Reshaping a minibinder against a Kribbella SRPBCC family protein

The starting design is an 84-residue helical minibinder that lays its second helix against an SRPBCC family protein from Kribbella.

Target sequence: MNDYGVTGASTEVQVVLRVSVEQVWAGITAVDRYGEWSPECYYGAWLDDDRLVAGARFEARNRFADGFETYVTCVVTVADELTRFGWDVYGDEDEPFAHWEYDLRSQGSQTVVHQTFTHGPGDSGLRAGVRNHPADAAQVIQGRLDQLAGNMRKTLTAMESALLPG

Starting binder: SNAEEAERYFREALALARRVADGLPQDDAGALYFTFFMAVDALKAGDDERAERRLAFFKSLGPTPEQQAELERLMRLMKEAIRQ

Backbone model:
């Protein structure tokens, strides 16, 4: 079946935050604070006591500008302390529809944050939108990827502000 | 035909959205394009309330009042063509 390039579609941002890698690690792994920073996520919670290991689960709830909500389960794929934190996102299907990953590098008192989104094989609003606009599939995909990159930058800026002293 | 007429209005509305996007930073342009396609999807599905909310979000992303009015006109004409 033609997916028009949705599976594997990706975007990334790289920013330098004026906070230490320890502070960034504490922020990006505090899934219960994602709703404070993300334009779309309004709720996050760990589902397992043994956090920050591959296989640990957290849930997230998102609200979009039109009031539509999604409820997802996220499964940690990597949690290399101070270096990498990534997870797969599941809707109602066995296949994830998204993979998110943070890659951190300390740079003096600052942190270089590289964040990547990759669309998985699972179903999603983007996949539905592409099916509804096959002649414009590339533009629909790129539009959502650009929107997501903007959301990532806004989230990181909000997180930095919360982590910075007074 | 009704389908051909609706497609013509869609293409005019997309061209307008593209002109608005050309004046925006990349992230905002992306949000605008995606929002436009989602508004059209809602309209075609008969979900007028959702289409209206998505068009309201589009308005917040930076079209001029004249551009927004023209987009709303084209979306209304598209809706009429679909529902004849």
């Amino acid at each position: 079946m033609n997916d028009y390039g949705v599976t594997g579609a990706s975007t990334e941002v790289q920013v330098v935050l004026r906070v230490s890698v320890e502070q960034v690690w504490a922020g990006i792994t505090a899934v219960d604070r994602y709703g404070e920073w993300s334009p779309e996520c309004y709720y996050g919670a760990w589902l397992d006591d043994d956090r920050l290991v591959a296989g640990a689960r957290f849930e997230a709830r998102n609200r979009f500008a039109d009031g539509f909500e999604t409820y997802v389960t996220c499964v940690v794929t990597v949690a290399d302390e101070l270096t990498r934190f990534g997870w797969d996102v599941y809707g109602d299907e066995d296949e994830p529809f998204a993979h998110w990953e943070y890659d951190l590098r300390s740079q003096g008192s600052q942190t270089v944050v590289h964040q990547t989104f990759t669309h998985g094989p699972g179903d999603s609003g983007l996949r539905a939108g592409v099916r509804n606009h096959p002649a414009d599939a590339a533009q629909v995909i790129q539009g959502r990827l650009d929107q997501l990159a903007g959301n990532m930058r806004k989230t990181l800026t909000a997180m930095e502000s919360a982590l910075l002293p007074g | 035909s009704n389908a051909e007429e609706a497609e013509r209005y869609f293409r005019e509305a997309l061209a307008l959205a593209r002109r608005v996007a050309d004046g925006l930073p990349q992230d905002d342009a992306g949000a605008l394009y995606f929002t436009f396609f989602m508004a059209v999807d809602a309209l075609k599905a008969g979900d007028d309330e959702r289409a209206e909310r998505r068009l309201a979000f589009f308005k917040s992303l930076g079209p001029t009042p004249e551009q927004q009015a023209e987009l709303e006109r084209l979306m209304r004409l598209m809706k009429e063509a679909i529902r004849q």

Binder F34 and F37 sit at the center of the interface, both against target V140. Binder Q26 and D27 meet the target helix around D146 and R153, while the binder's third helix leans on the loop carrying target D66. All structures and binding effects here are model predictions, not experimental findings. Each candidate is built on the current lead, initially the starting design, and compared with it.

The first candidate is Q26N+F57I. Binder Q26 hydrogen-bonds to target D146, and F57 rests on target A65. Predicted binding deteriorates. I57 touches target A65 and D66, but N26 only grazes D146, perhaps being too short, and binder R50 loses its salt bridge to D66. Either loss could matter.

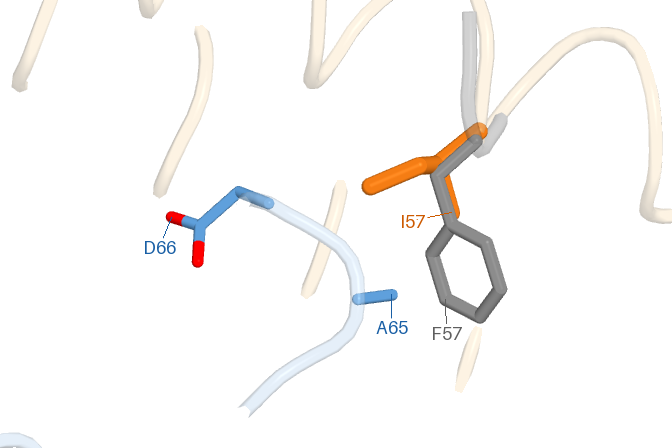
F57I beside target A65 and D66, with the old side chain gray, the new one orange and target residues blue. Dashes in these pictures mark polar contacts in a single prediction; the text goes by what most predictions agree on, which may be fewer bonds.

Next comes E12R+D27E. Binder E12 has no steady target contact, while D27 lies on target G150 and forms a salt bridge with R153. Per the model, the pair probably enhances recognition, and it becomes the current lead. E27 keeps the bridge and also reaches target D146 and A149. Its extra methylene may help, but R12, though it makes no steady contact, cannot be excluded.

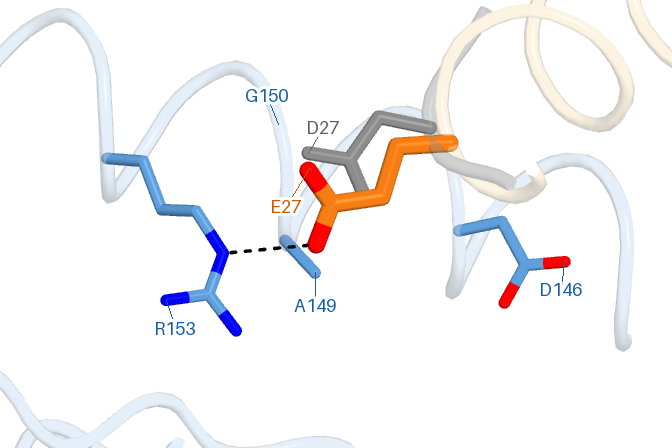
D27E with target D146, A149, G150 and R153.

F34I+F37Y alters the center. Binder F34 contacts target V140 and R144; F37 lies against target H133, D136, Q139 and V140, with a backbone hydrogen bond to H133. Our model suggests that the pair greatly hinders recognition. I34 keeps its neighbors, while Y37 trades the backbone bond for a hydrogen bond to Q139. Binder E27 and R50 also lose contacts, so a changed central fit may disturb both ends.

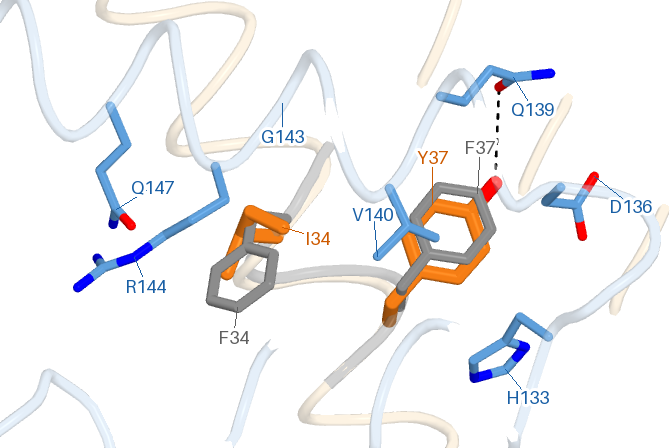
F37Y and F34I with target H133, Q139, V140 and R144.

F37I+D41P replaces the same central ring along with binder D41, which hydrogen-bonds to target N132 and H133. The modelled result is sharply impaired binding, with no reliable placement of the binder. Proline lacks a backbone amide hydrogen and may disrupt the helix, while isoleucine cannot reproduce a broad ring.

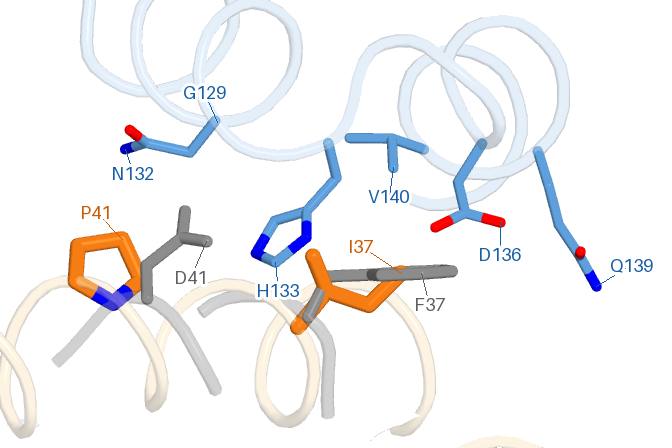
F37I and D41P with target N132, H133 and V140.

In R18E+F34Y, binder R18 only brushes target Q139, and F34 rests on target V140 and R144. Grafting these edits onto the current lead improves its predicted grip, and both are carried forward. The new residues touch the same partners, so contacts do not explain the gain.

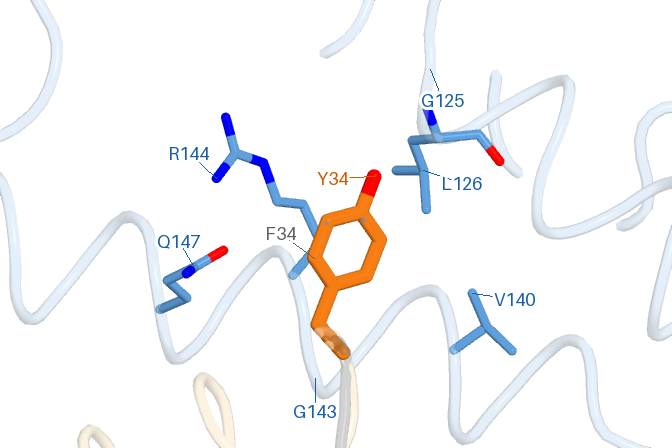
F34Y with target L126, V140 and R144.

F10I+Y34I changes binder F10, here just skimming target D136, and Y34, set against target V140 and R144. The binder is predicted to hold on far less tightly. I10 has no steady contact and I34 loses V140. Both candidates carrying I34 fare badly, suggesting that this site prefers a flat ring to a branched side chain.

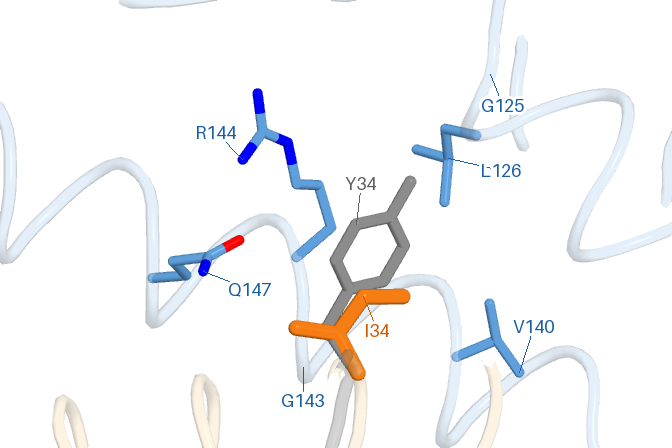
Y34I with target V140 and R144.

L14F+E18F edits the first helix, where binder L14 lightly touches target D136 and Q139, and E18 grazes Q139. Computed binding deteriorates versus the current lead. F14 settles against Q139, while F18 finds no steady partner. Hydrophobic rings may gain little beside this polar patch.

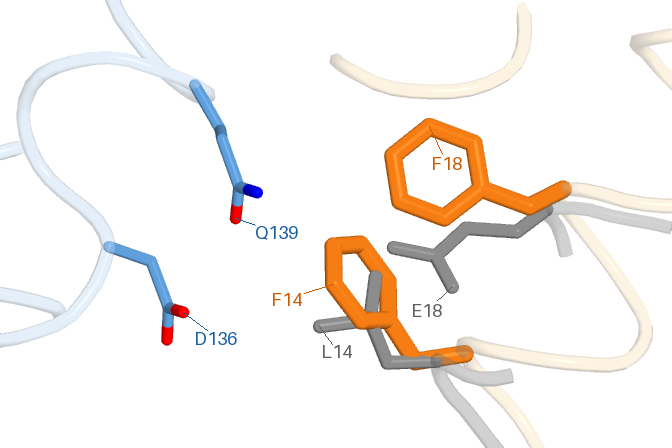
L14F and E18F with target D136 and Q139.

Y33R+F37V replaces binder Y33, which leans on target Q139, and F37, which spans target H133 to V140. Per the model, this probably impairs recognition severely. R33 still meets Q139, but V37 loses D136, Q139 and the backbone bond to H133. Valine is plausibly too small to cover this surface.

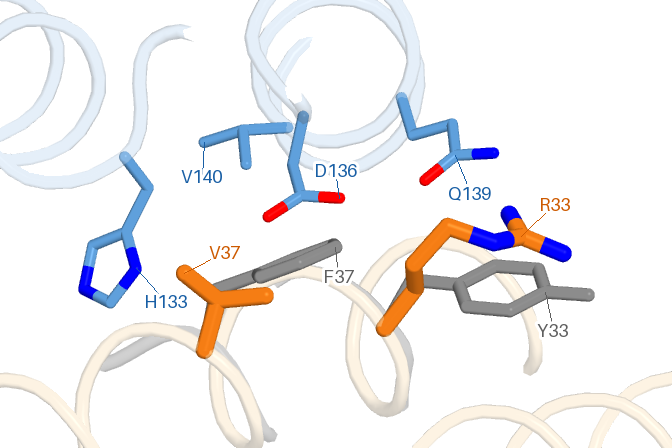
F37V and Y33R with target H133, D136, Q139 and V140.

In Q26E+V40A, binder Q26 lies against target D146, and V40 against target H133. Our model suggests that these edits hinder recognition. E26 brings a negative charge close to D146, and A40 hardly reaches H133. Repulsion and lost packing are both reasonable explanations.

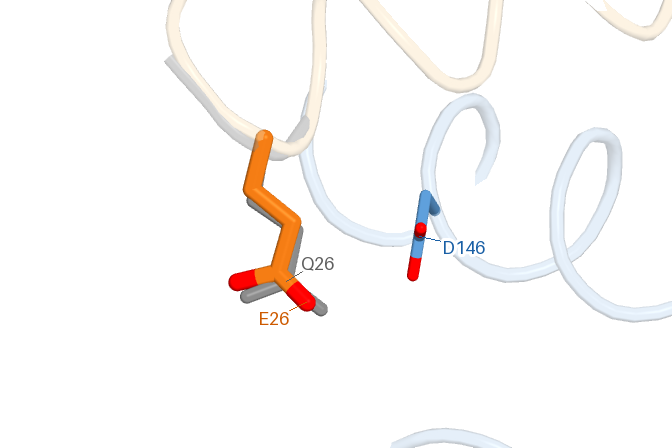
Q26E beside target D146.

E27D+A31S changes binder E27, which covers target D146, A149 and G150 and pairs with R153, and A31, which sits against target Q147. The prediction is much weaker binding. D27 keeps G150 and the salt bridge, as in the starting design, and S31 adds a hydrogen bond to Q147. That bond may not repay the cost of taking a hydroxyl out of water, and serine favors helices less than alanine does.

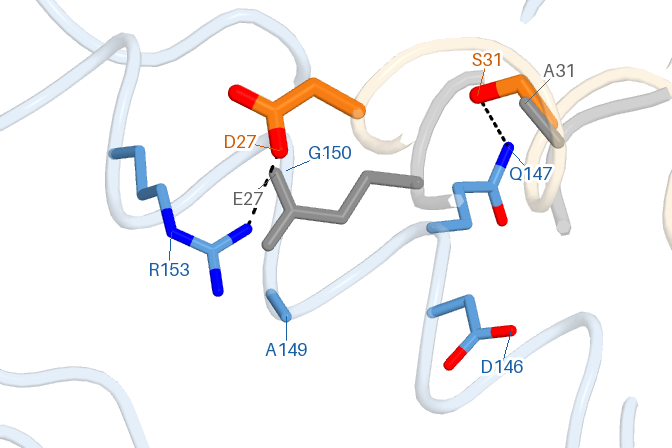
E27D and A31S with target D146, Q147, G150 and R153.

R54F+E72D replaces binder R54, salt-bridged to target D66, and E72, which has no steady target contact. Adding the pair improves the predicted grip, and it becomes the current lead. Neither new residue steadily touches the target. Elsewhere, binder E18 gains a hydrogen bond to target Q139 and Y34 meets target L126, while binder R53 loses a bond to the D66 backbone. The benefit may be indirect, but the R54 bridge appears dispensable.

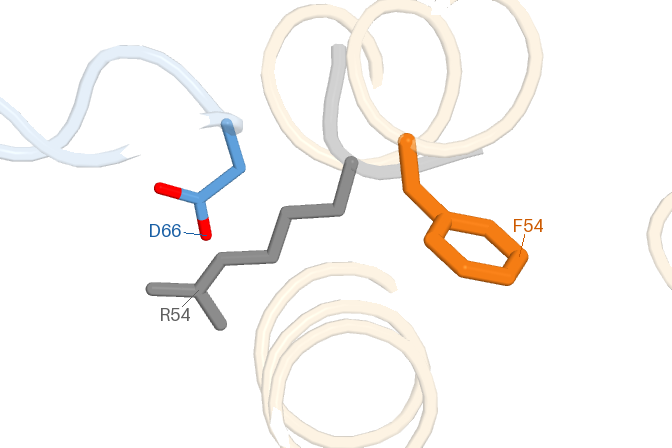
R54F beside target D66.

E27D+Y34F restores two starting residues. Binder E27 pairs with target R153, and Y34 now hydrogen-bonds to the backbone of target L126. The binder is expected to bind about as tightly. D27 pairs with target K154 instead, and F34 contacts L126, V140 and R144 without the hydrogen bond. The ring seems to matter more than its hydroxyl.

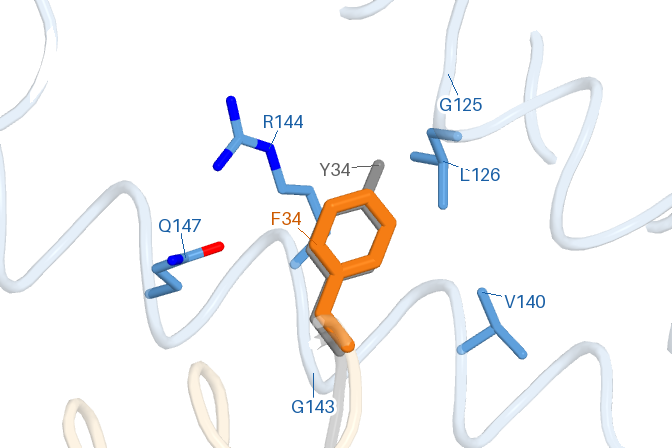
Y34F with target L126, V140 and R144.

In F10L+E27D, binder F10 rests on target H133, and E27 again starts paired with target R153. Predicted binding holds steady. L10 only grazes H133, and D27 switches to target K154. Neighboring positive charges may let either acid find a partner. This tolerance casts suspicion on A31S in the earlier loss, although that candidate was built on a different lead.

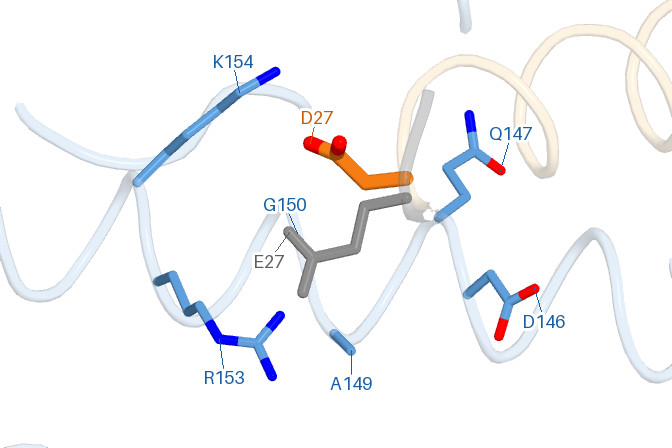
E27D with target G150, R153 and K154.

Q26H+R53K changes binder Q26, hydrogen-bonded to target D146, and R53, which lies on target D66 and G67. Per the model, recognition probably stays intact. K53 retains D66, and binder D28 gains a salt bridge to target K154. H26 preserves the bond to D146, which N26 and E26 lacked, suggesting that a donor with enough reach suits this position.

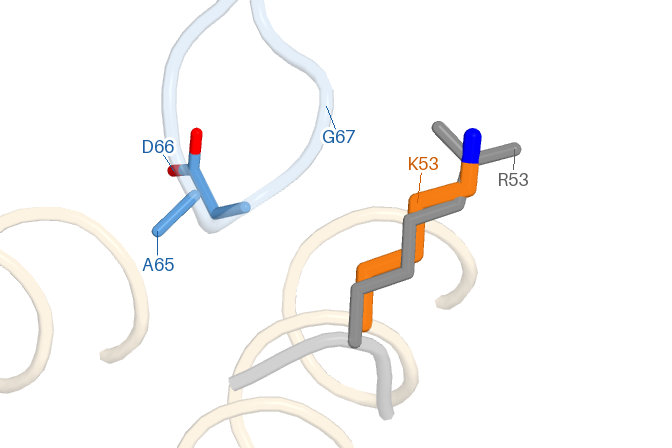
R53K with target D66 and G67.

E27L+F37W replaces binder E27, the partner of target R153, and F37, spread over target H133, D136, Q139 and V140. Our model suggests a large loss of recognition. L27 keeps the packing but cannot form the salt bridge. W37 retains the phenylalanine's contacts, though binder F10 loses target H133 and E18 loses its bond to Q139. The missing charge or the larger ring could be responsible.

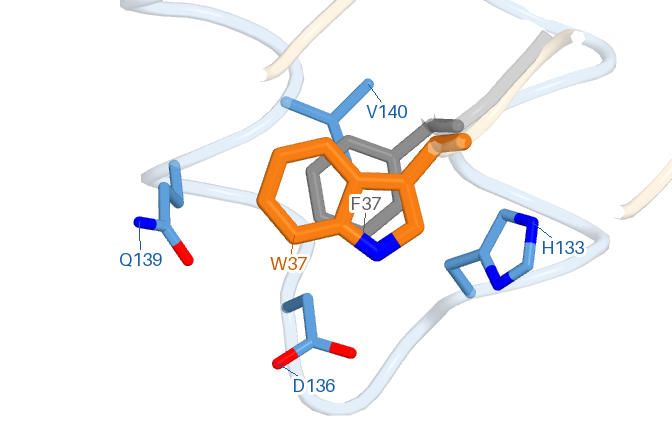
F37W with target H133, D136, Q139 and V140.

E27L+G30Q removes the same acid and changes binder G30, which lightly touches target G143, R144, D146 and Q147. Modelled binding is strongly impaired. Q30 hydrogen-bonds to the D146 backbone, but the binder shifts, pulling its Q26 off D146 and its A31 off Q147. Glycine may be what lets these helices approach closely, although L27 again sacrifices the salt bridge.

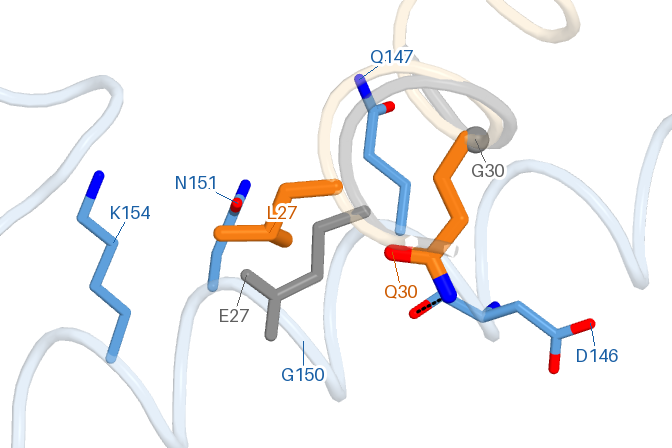
E27L and G30Q with target D146, Q147, G150 and K154, the old binder overlaid on the new pose.

In R11S+Y33Q, binder R11 forms a salt bridge with target D136, and Y33 leans on target Q139. Grafting these edits onto the current lead leaves its predicted grip about the same. S11 has no steady contact and Q33 scarcely reaches Q139, so both original interactions appear to contribute little.

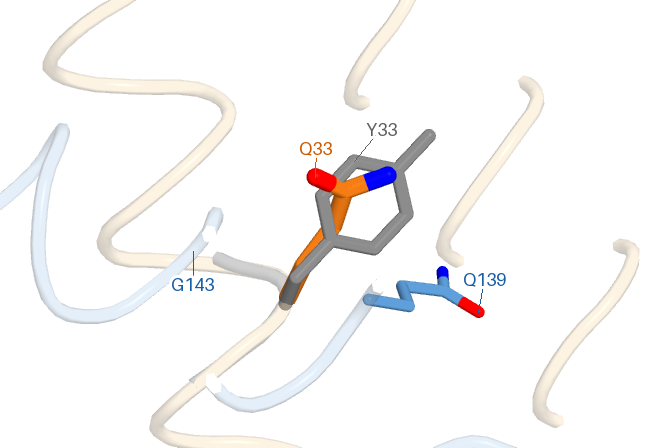
Y33Q with target Q139 and G143.

E27D+Y33F changes binder E27, paired with target R153, and Y33, resting on target Q139. The binder is predicted to hold on about as tightly. D27 again finds target K154, and F33 keeps Q139. Preserving the charge and the packing is apparently sufficient.

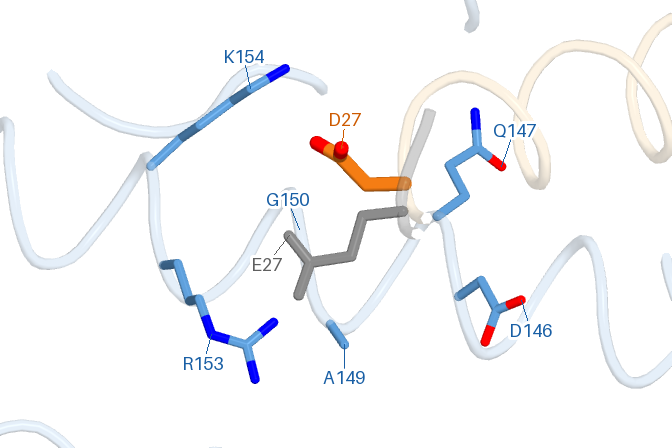
E27D with target G150, R153 and K154.

The best design overall carries E12R+R18E+D27E+F34Y+R54F+E72D. It is predicted to bind far better than the start, with a confidently modelled interface.

Final binder: SNAEEAERYFRRALALAERVADGLPQEDAGALYYTFFMAVDALKAGDDERAERFLAFFKSLGPTPEQQAELDRLMRLMKEAIRQ

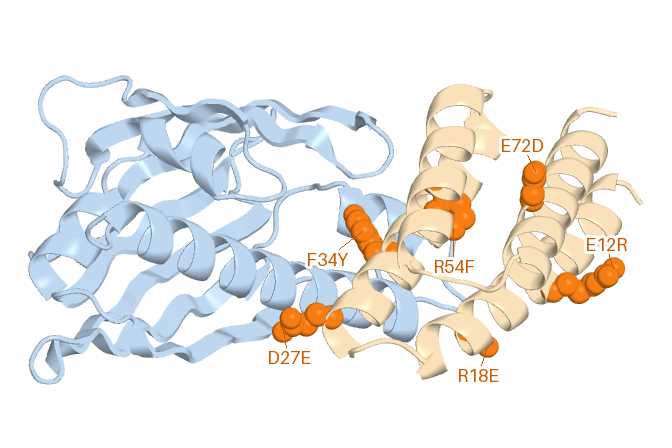
The final complex, with the target pale blue, the binder pale orange and side chains differing from the start as orange spheres.

Because every candidate pairs two edits, preferences at single positions remain inferences. The predictions favor an aromatic center on the binder's second helix: phenylalanine at 37, against target H133 and V140, and tyrosine or phenylalanine at 34, against target L126, V140 and R144. Every candidate replacing F37, or placing isoleucine at 34, falls far behind.

Around that center, they favor an acid at binder 27 facing target R153 or K154, glutamine or histidine at 26 facing target D146, and the small G30 and A31 where the helices meet. Binder V40 and D41, by target H133 and N132, and R50, by target D66, are best retained. The R11 and R54 salt bridges and the ring at 33 seem optional. The predictions argue against an acid at 26, leucine at 27, bulk at 30, serine at 31, proline at 41 and added rings at 14 and 18.